Engineer: The target is the PaaX-like transcriptional repressor central Cas2-like domain-containing protein from the Parcubacteria group, possibly just one domain of it: MIDRLKRKNIIEKQLTGVILSKNGKEYVRRKIDSLKQFSKPKNISKDKNLLLMFDVPTERKPEREWLRWHLKKFDYMMIQKSVWVGPSPLPAEFKKYLEEIKLDKCIRIFKLARSYIE

The starting binder is a 122-residue nanobody: QVQLQESGGGLVQAGGSLRLSCAASGNISSFNLLGWYRQAPGKEREFVAGILLGRIIIYADSVKGRFTISRDNAKNTVYLQMNSLKPEDTAVYYCAVSRNPWIPGSSEYGYWGQGTQVTVSS

Where does it sit?

Analyst: Across several target strands and their neighbouring loops. The binder's CDR2 meets target Leu51, Ile79, Gln80, Phe110 and Tyr116, while CDR3 covers target Met53 to Asp55, Val83, and Cys106 to Arg108. Numbering is sequential along each chain, with no antibody scheme. Every structure and binding effect here is computed, not measured.

Engineer: How does I57T+G105S affect the thermodynamic favourability of binding?

Analyst: It is predicted to be about the same, so the starting design remains the incumbent, our best so far. Binder position 57 only grazes target Leu112 with either side chain, and binder position 105 makes no lasting contact. The backbone of binder Ile103 loses a hydrogen bond to target Arg108, with no evident net cost.

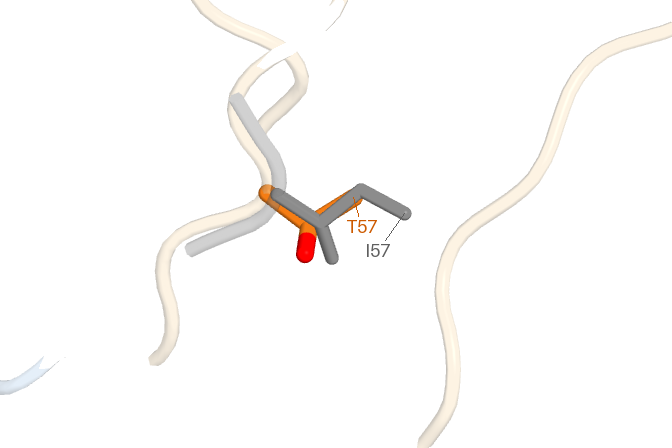
I57T, with no target residue near enough to draw; close-ups show old side chains in gray, new ones in orange and target residues in blue. Throughout, dashed lines are the polar contacts of just the one model drawn; a bond that most other predictions lack is treated as absent in the text.

Engineer: Is the L53Q+P104Q mutant a worse binder than the incumbent?

Analyst: No, it is predicted to bind better, and both mutations carry forward. Binder Leu53 rests against target Ile79 and Gln80, whereas glutamine hydrogen-bonds to Gln80 and the Ile79 backbone. Binder Asn32 also gains a bond to Gln80, although binder Leu52 loses its packing against target Leu51. Binder position 104 still just brushes target Arg108. An amide plausibly suits this polar patch, but neither mutation can take sole credit.

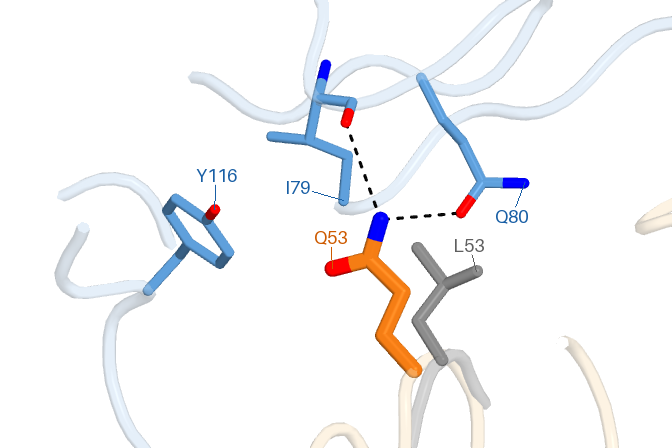
L53Q beside target Ile79, Gln80 and Tyr116.

Engineer: Summarise the binding consequence of Q104G.

Analyst: Enhanced binding is predicted, making this the incumbent. Binder Gln104 hardly reaches target Arg108, and glycine makes no consistent contact, so the contacts don't explain the gain. Glycine may let the loop adopt a more comfortable backbone shape.

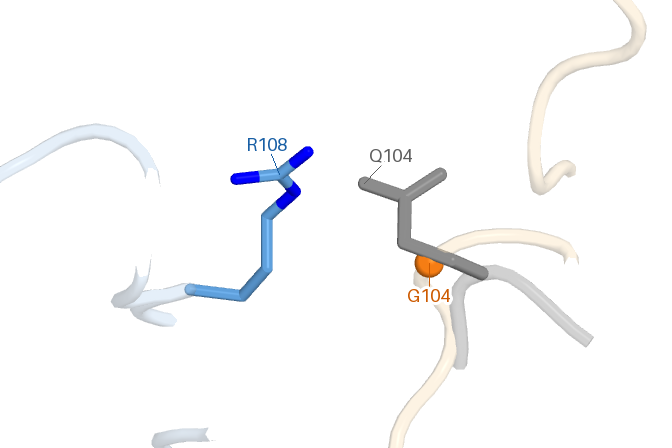
Q104G near target Arg108.

Engineer: Would I regret ordering N32D+Q53L?

Analyst: Probably; predicted binding gets much worse. Binder Asp32 keeps the hydrogen bond to target Gln80, but Leu53 trades its own for packing against target Ile79 and Gln80. Binder Leu52 and Ile56 regain contact with target Leu51, without rescuing the mutant. The lost amide at 53, the new charge at 32, or both could be responsible.

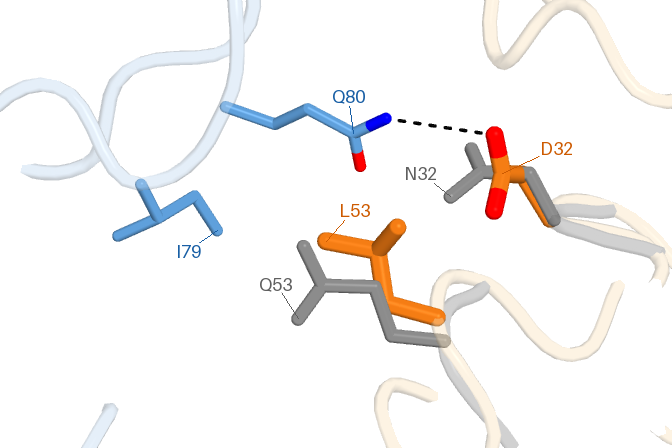
N32D+Q53L with target Ile79 and Gln80.

Engineer: Up, down or flat: how does I56N+I58V affect binding?

Analyst: Sharply down, in the prediction. In the incumbent, binder Ile56 lies against target Tyr116 and binder Ile58 against target Phe110. The mutant cannot be placed reliably, so its contacts are unknown. Making one side chain polar and shortening the other may weaken the packing against both aromatic rings.

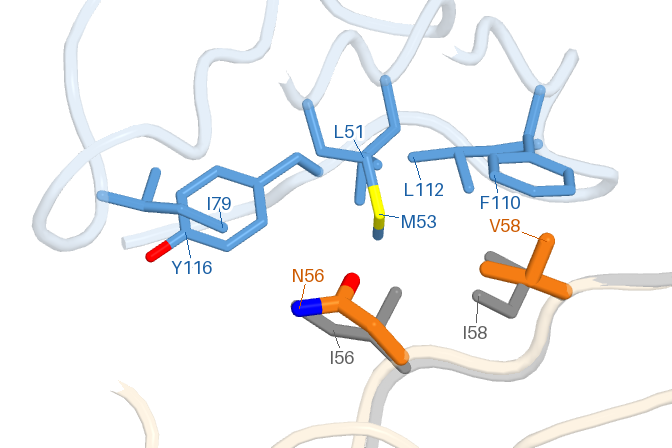
I56N+I58V laid onto the earlier design's pose, with target residues including Leu51, Phe110 and Tyr116.

Engineer: What does I58V alone do to the favourability of binding?

Analyst: It is predicted to fall steeply. Valine still meets target Phe110, but binder Trp102 loses contact with target Cys106 and Ile107. Removing a single carbon is enough, perhaps because isoleucine's full bulk helps seat the binder on these strands.

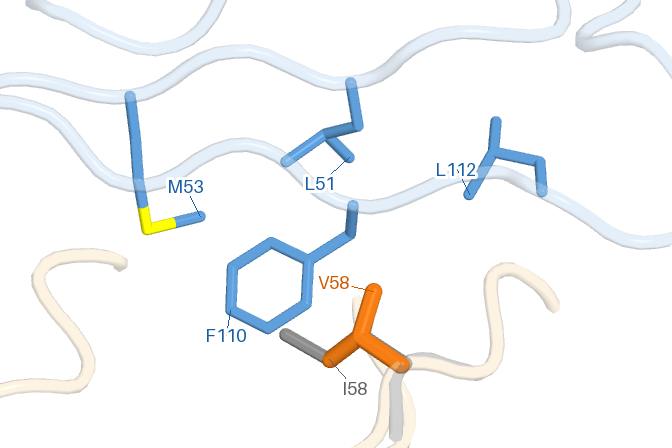
I58V among target Leu51, Met53, Phe110 and Leu112.

Engineer: Does I58V+Y59S bind worse than the incumbent?

Analyst: Yes, it is expected to bind far worse. Binder position 58 still packs against target Phe110, and position 59 only skims that ring before and after. These contacts don't explain the drop, though I58V is already costly alone and serine offers no rescue.

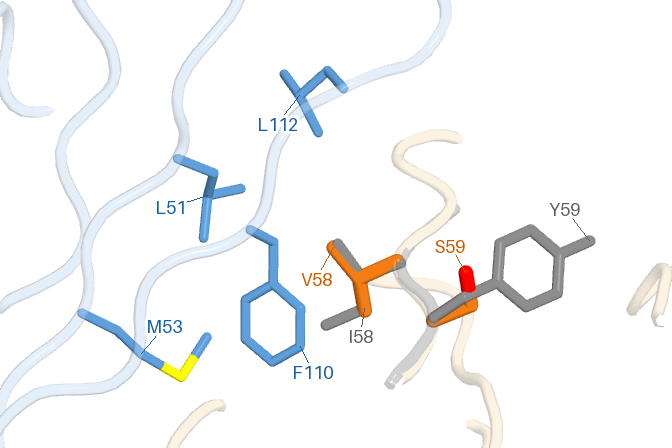
I58V+Y59S with target Leu51, Met53, Phe110 and Leu112.

Engineer: Sum up what L52K means for binding.

Analyst: Greatly reduced binding is predicted. Binder Leu52 makes only glancing contact with target Leu51, Gln80 and Val83, and the lysine mutant has no dependable pose. A charge in this largely nonpolar space would probably shed water without finding a partner. Light contact does not make a position free to change.

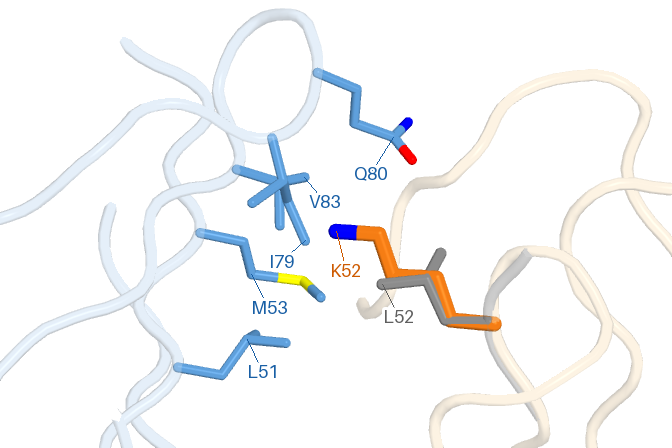
L52K overlaid on the earlier design's pose, near target Leu51, Met53, Ile79, Gln80 and Val83.

Engineer: Is I103F something I'd regret ordering?

Analyst: Probably; modelled binding is far weaker. Binder Ile103 fits against target Met53, Arg108 and Phe110. Phenylalanine keeps Met53 and Phe110 but loses Arg108, suggesting that a large, flat ring fits this spot poorly despite being hydrophobic.

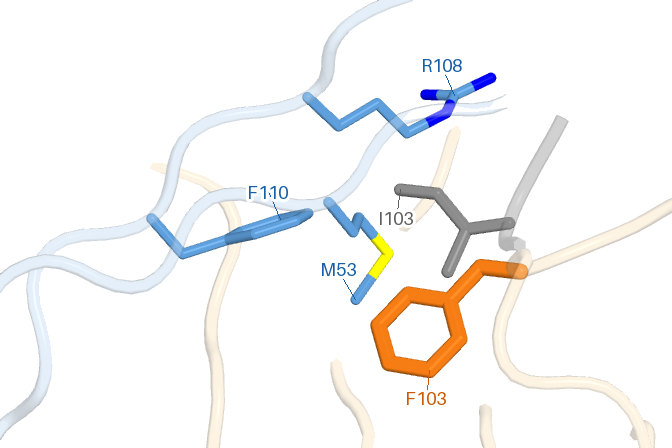
I103F beside target Met53, Arg108 and Phe110.

Engineer: Up, down or flat for R55F+P101S?

Analyst: Far down, by prediction, with no trustworthy pose. Binder Arg55 lies against target Tyr116 and hydrogen-bonds to both it and the target Ile117 backbone, bonds that a phenylalanine side chain cannot make. Binder Pro101 rests on target Gln80 and Val83, and serine would be more flexible and polar there. Either change could do the damage.

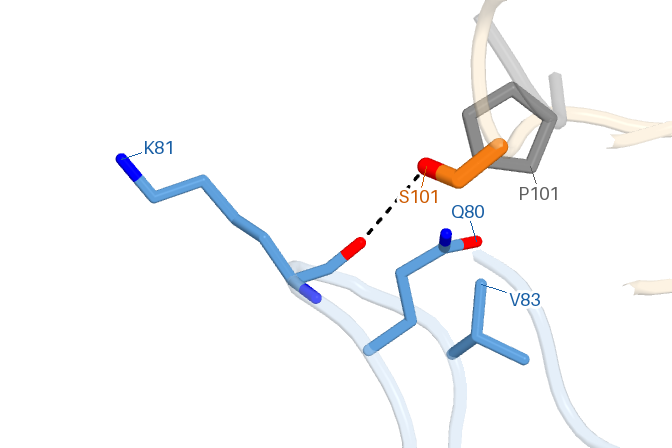
P101S with target Gln80, Lys81 and Val83.

Engineer: How does the favourability of binding respond to I57M+P101N?

Analyst: It drops a long way in the prediction. Binder position 57 still scarcely reaches target Leu112. Binder Asn101 exchanges proline's packing on target Gln80 and Val83 for hydrogen bonds to Gln80 and the target Lys81 backbone. Those bonds may not repay the lost packing and rigidity, though the methionine could contribute too.

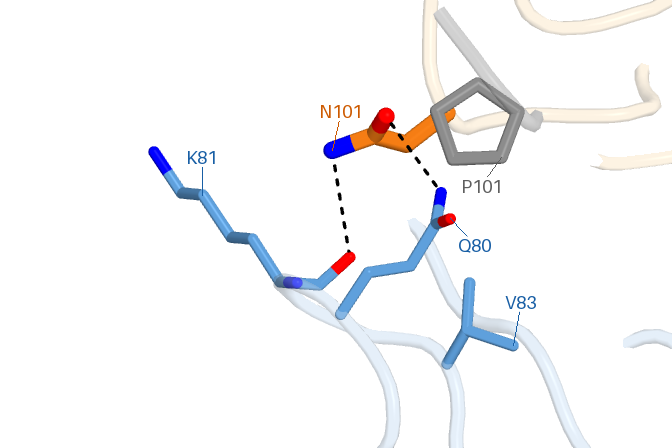
P101N with target Gln80, Lys81 and Val83.

Engineer: Is the binder worse than the incumbent after W102F+I103V?

Analyst: Yes, its computed binding is much worse. Binder Phe102 reaches the same target residues as tryptophan: Met53, Phe54, Asp55, Cys106, Ile107 and Arg108. Binder Val103 keeps target Met53 and Phe110 but loses Arg108. Shrinking neighbouring side chains may leave the site underfilled, although this mutant cannot separate their effects.

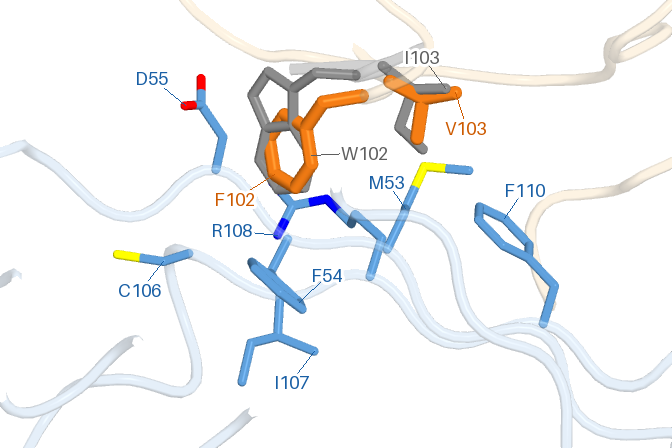
W102F+I103V among target residues including Met53, Phe54, Arg108 and Phe110.

Engineer: Summarise the effect of I58P on binding.

Analyst: Much reduced binding is expected, and the mutant has no reliable placement. Proline replaces the binder side chain that lies against target Phe110. It also restricts the backbone and removes its hydrogen-bond donor, which could distort this stretch of CDR2.

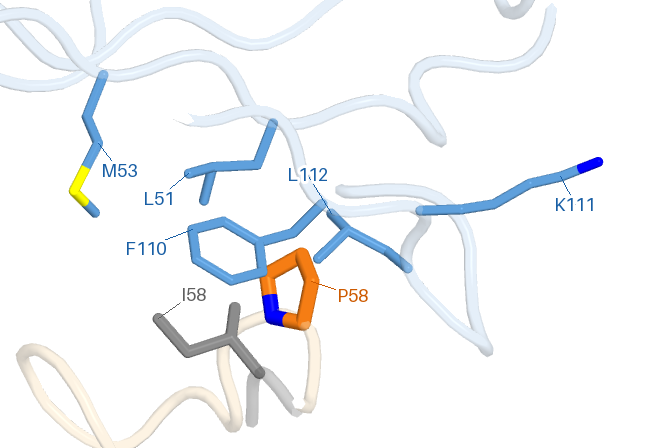
I58P laid onto the earlier design's pose, with target Leu51, Met53, Phe110, Lys111 and Leu112.

Engineer: Binding-wise, would I regret W102L?

Analyst: Probably; predicted binding deteriorates badly, and no convincing pose emerges. Binder Trp102 spans two target segments, Met53 to Asp55 and Cys106 to Arg108. Leucine is hydrophobic too, but presumably lacks the broad surface needed to bridge them.

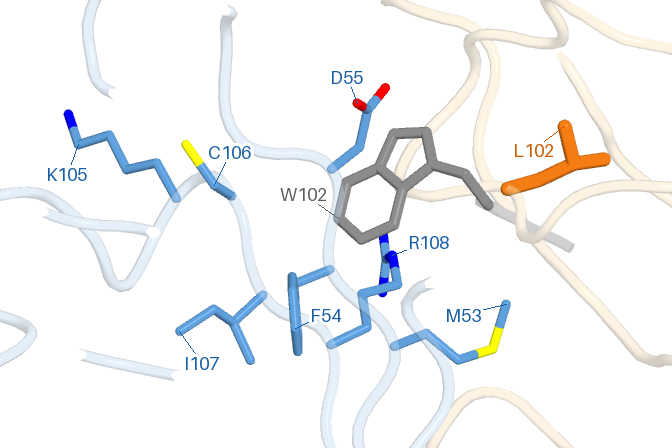
W102L between target Met53 to Asp55 and Lys105 to Arg108.

Engineer: Up, down or flat for I103V alone?

Analyst: Up, according to the prediction, and it becomes the incumbent. Like isoleucine, binder Val103 touches target Met53, Arg108 and Phe110, so the contacts leave the gain unexplained. The shorter branched side chain may simply fit more easily. This also points to W102F as the liability in W102F+I103V, at least alongside valine.

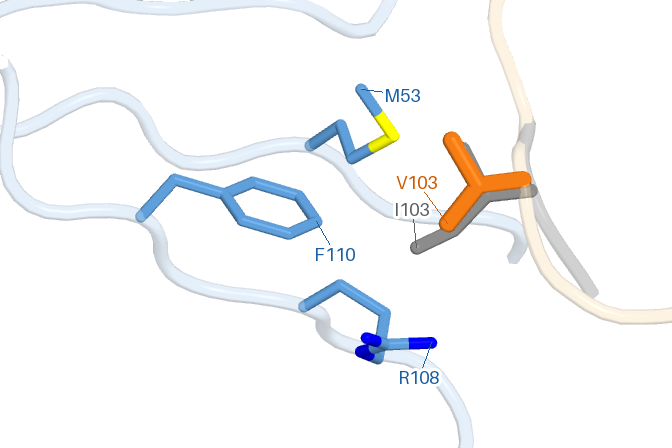
I103V beside target Met53, Arg108 and Phe110.

Engineer: How is the favourability of binding affected by I58L+W102S?

Analyst: It is computed to fall heavily. Binder Leu58 retains target Phe110, but Ser102 keeps only target Asp55 from tryptophan's partners. The binder's CDR3 rearranges: Pro101 moves from target Val83 to Met53, and Val103 from target Phe110 to Cys106 and Ile107. The neighbours seem to slide toward the vacancy at the expense of their own contacts, though I58L may also matter.

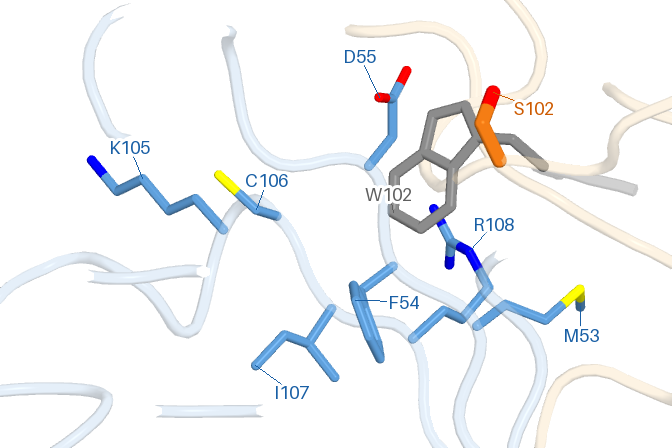
W102S with target Met53 to Asp55 and Lys105 to Arg108.

Engineer: Does W102G make a worse binder than the incumbent?

Analyst: Yes, far worse in the model. Tryptophan's packing vanishes, and the backbones of binder Gly102 and Gly104 hydrogen-bond to target Ser82 and Asp55, respectively. Binder Val103 picks up target Lys81, but binder Pro101 leaves target Val83. Binder Asn32 and Lys64 also lose their bonds to target Gln80 and the Lys111 backbone. Such widespread changes suggest that tryptophan anchors the whole pose.

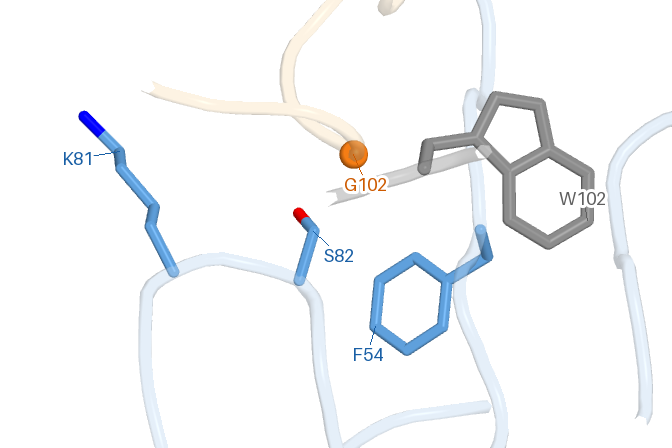
W102G with the old binder laid onto the new pose, near target Phe54, Lys81 and Ser82.

Engineer: Sum up the binding consequence of Q53L+W102S.

Analyst: Strongly reduced binding is predicted. Binder Leu53 replaces the hydrogen bonds to target Ile79 and Gln80 with packing, while binder Ser102 merely grazes target Phe54 and Asp55. Binder Asn32 loses its bond to Gln80, and binder Val103 loses target Met53 and Phe110. Binder Leu52 and Ile56 gain target Leu51, apparently too little to offset the disruption of both patches.

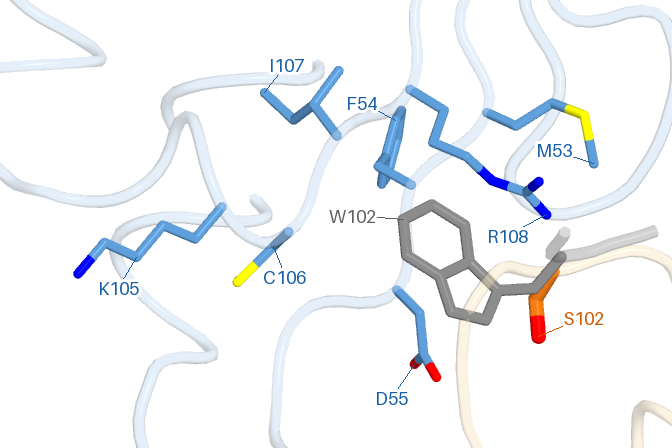
W102S near target Met53 to Asp55 and Lys105 to Arg108.

Engineer: Which design is best overall?

Analyst: The one carrying L53Q+I103V+P104G, with position 104 reached by way of glutamine. It is predicted to bind far better than the start, through a confidently modelled interface.

Its sequence is: QVQLQESGGGLVQAGGSLRLSCAASGNISSFNLLGWYRQAPGKEREFVAGILQGRIIIYADSVKGRFTISRDNAKNTVYLQMNSLKPEDTAVYYCAVSRNPWVGGSSEYGYWGQGTQVTVSS

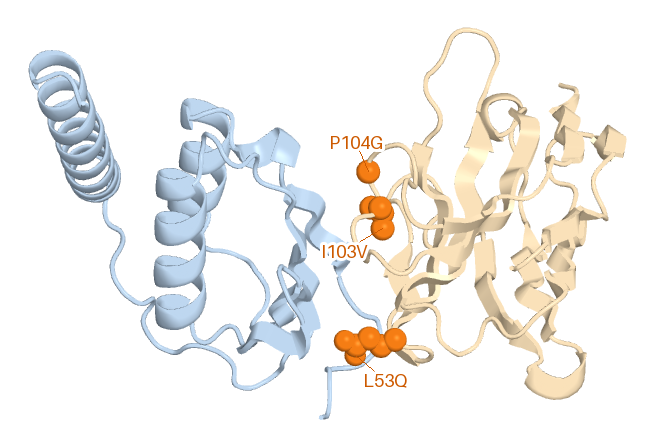
The final complex, with the target pale blue, the binder pale orange and side chains that differ from the start as orange spheres.

Engineer: What does this target want from a binder?

Analyst: The predictions favour tryptophan at binder position 102, bridging the target segments around Met53 and Arg108. Every mutant with something smaller there fares much worse. Beside it, they favour a compact branched side chain at 103, valine over isoleucine over phenylalanine, and glycine at 104.

They also favour binder Ile58 against target Phe110, which framework Phe47 contacts too, and an uncharged leucine at binder position 52. Around target Gln80, the preferred design uses the amides of binder Asn32 and Gln53. It keeps binder Arg55 and Ile56 against target Tyr116, and binder Pro101 against target Val83. The evidence for those five positions comes only from paired mutations.

Avoid shrinking binder Trp102, putting valine or proline at 58, lysine at 52 or phenylalanine at 103. New hydrogen bonds accompany better predicted binding at the polar Gln80 patch, but they do not appear to compensate for lost packing in CDR3.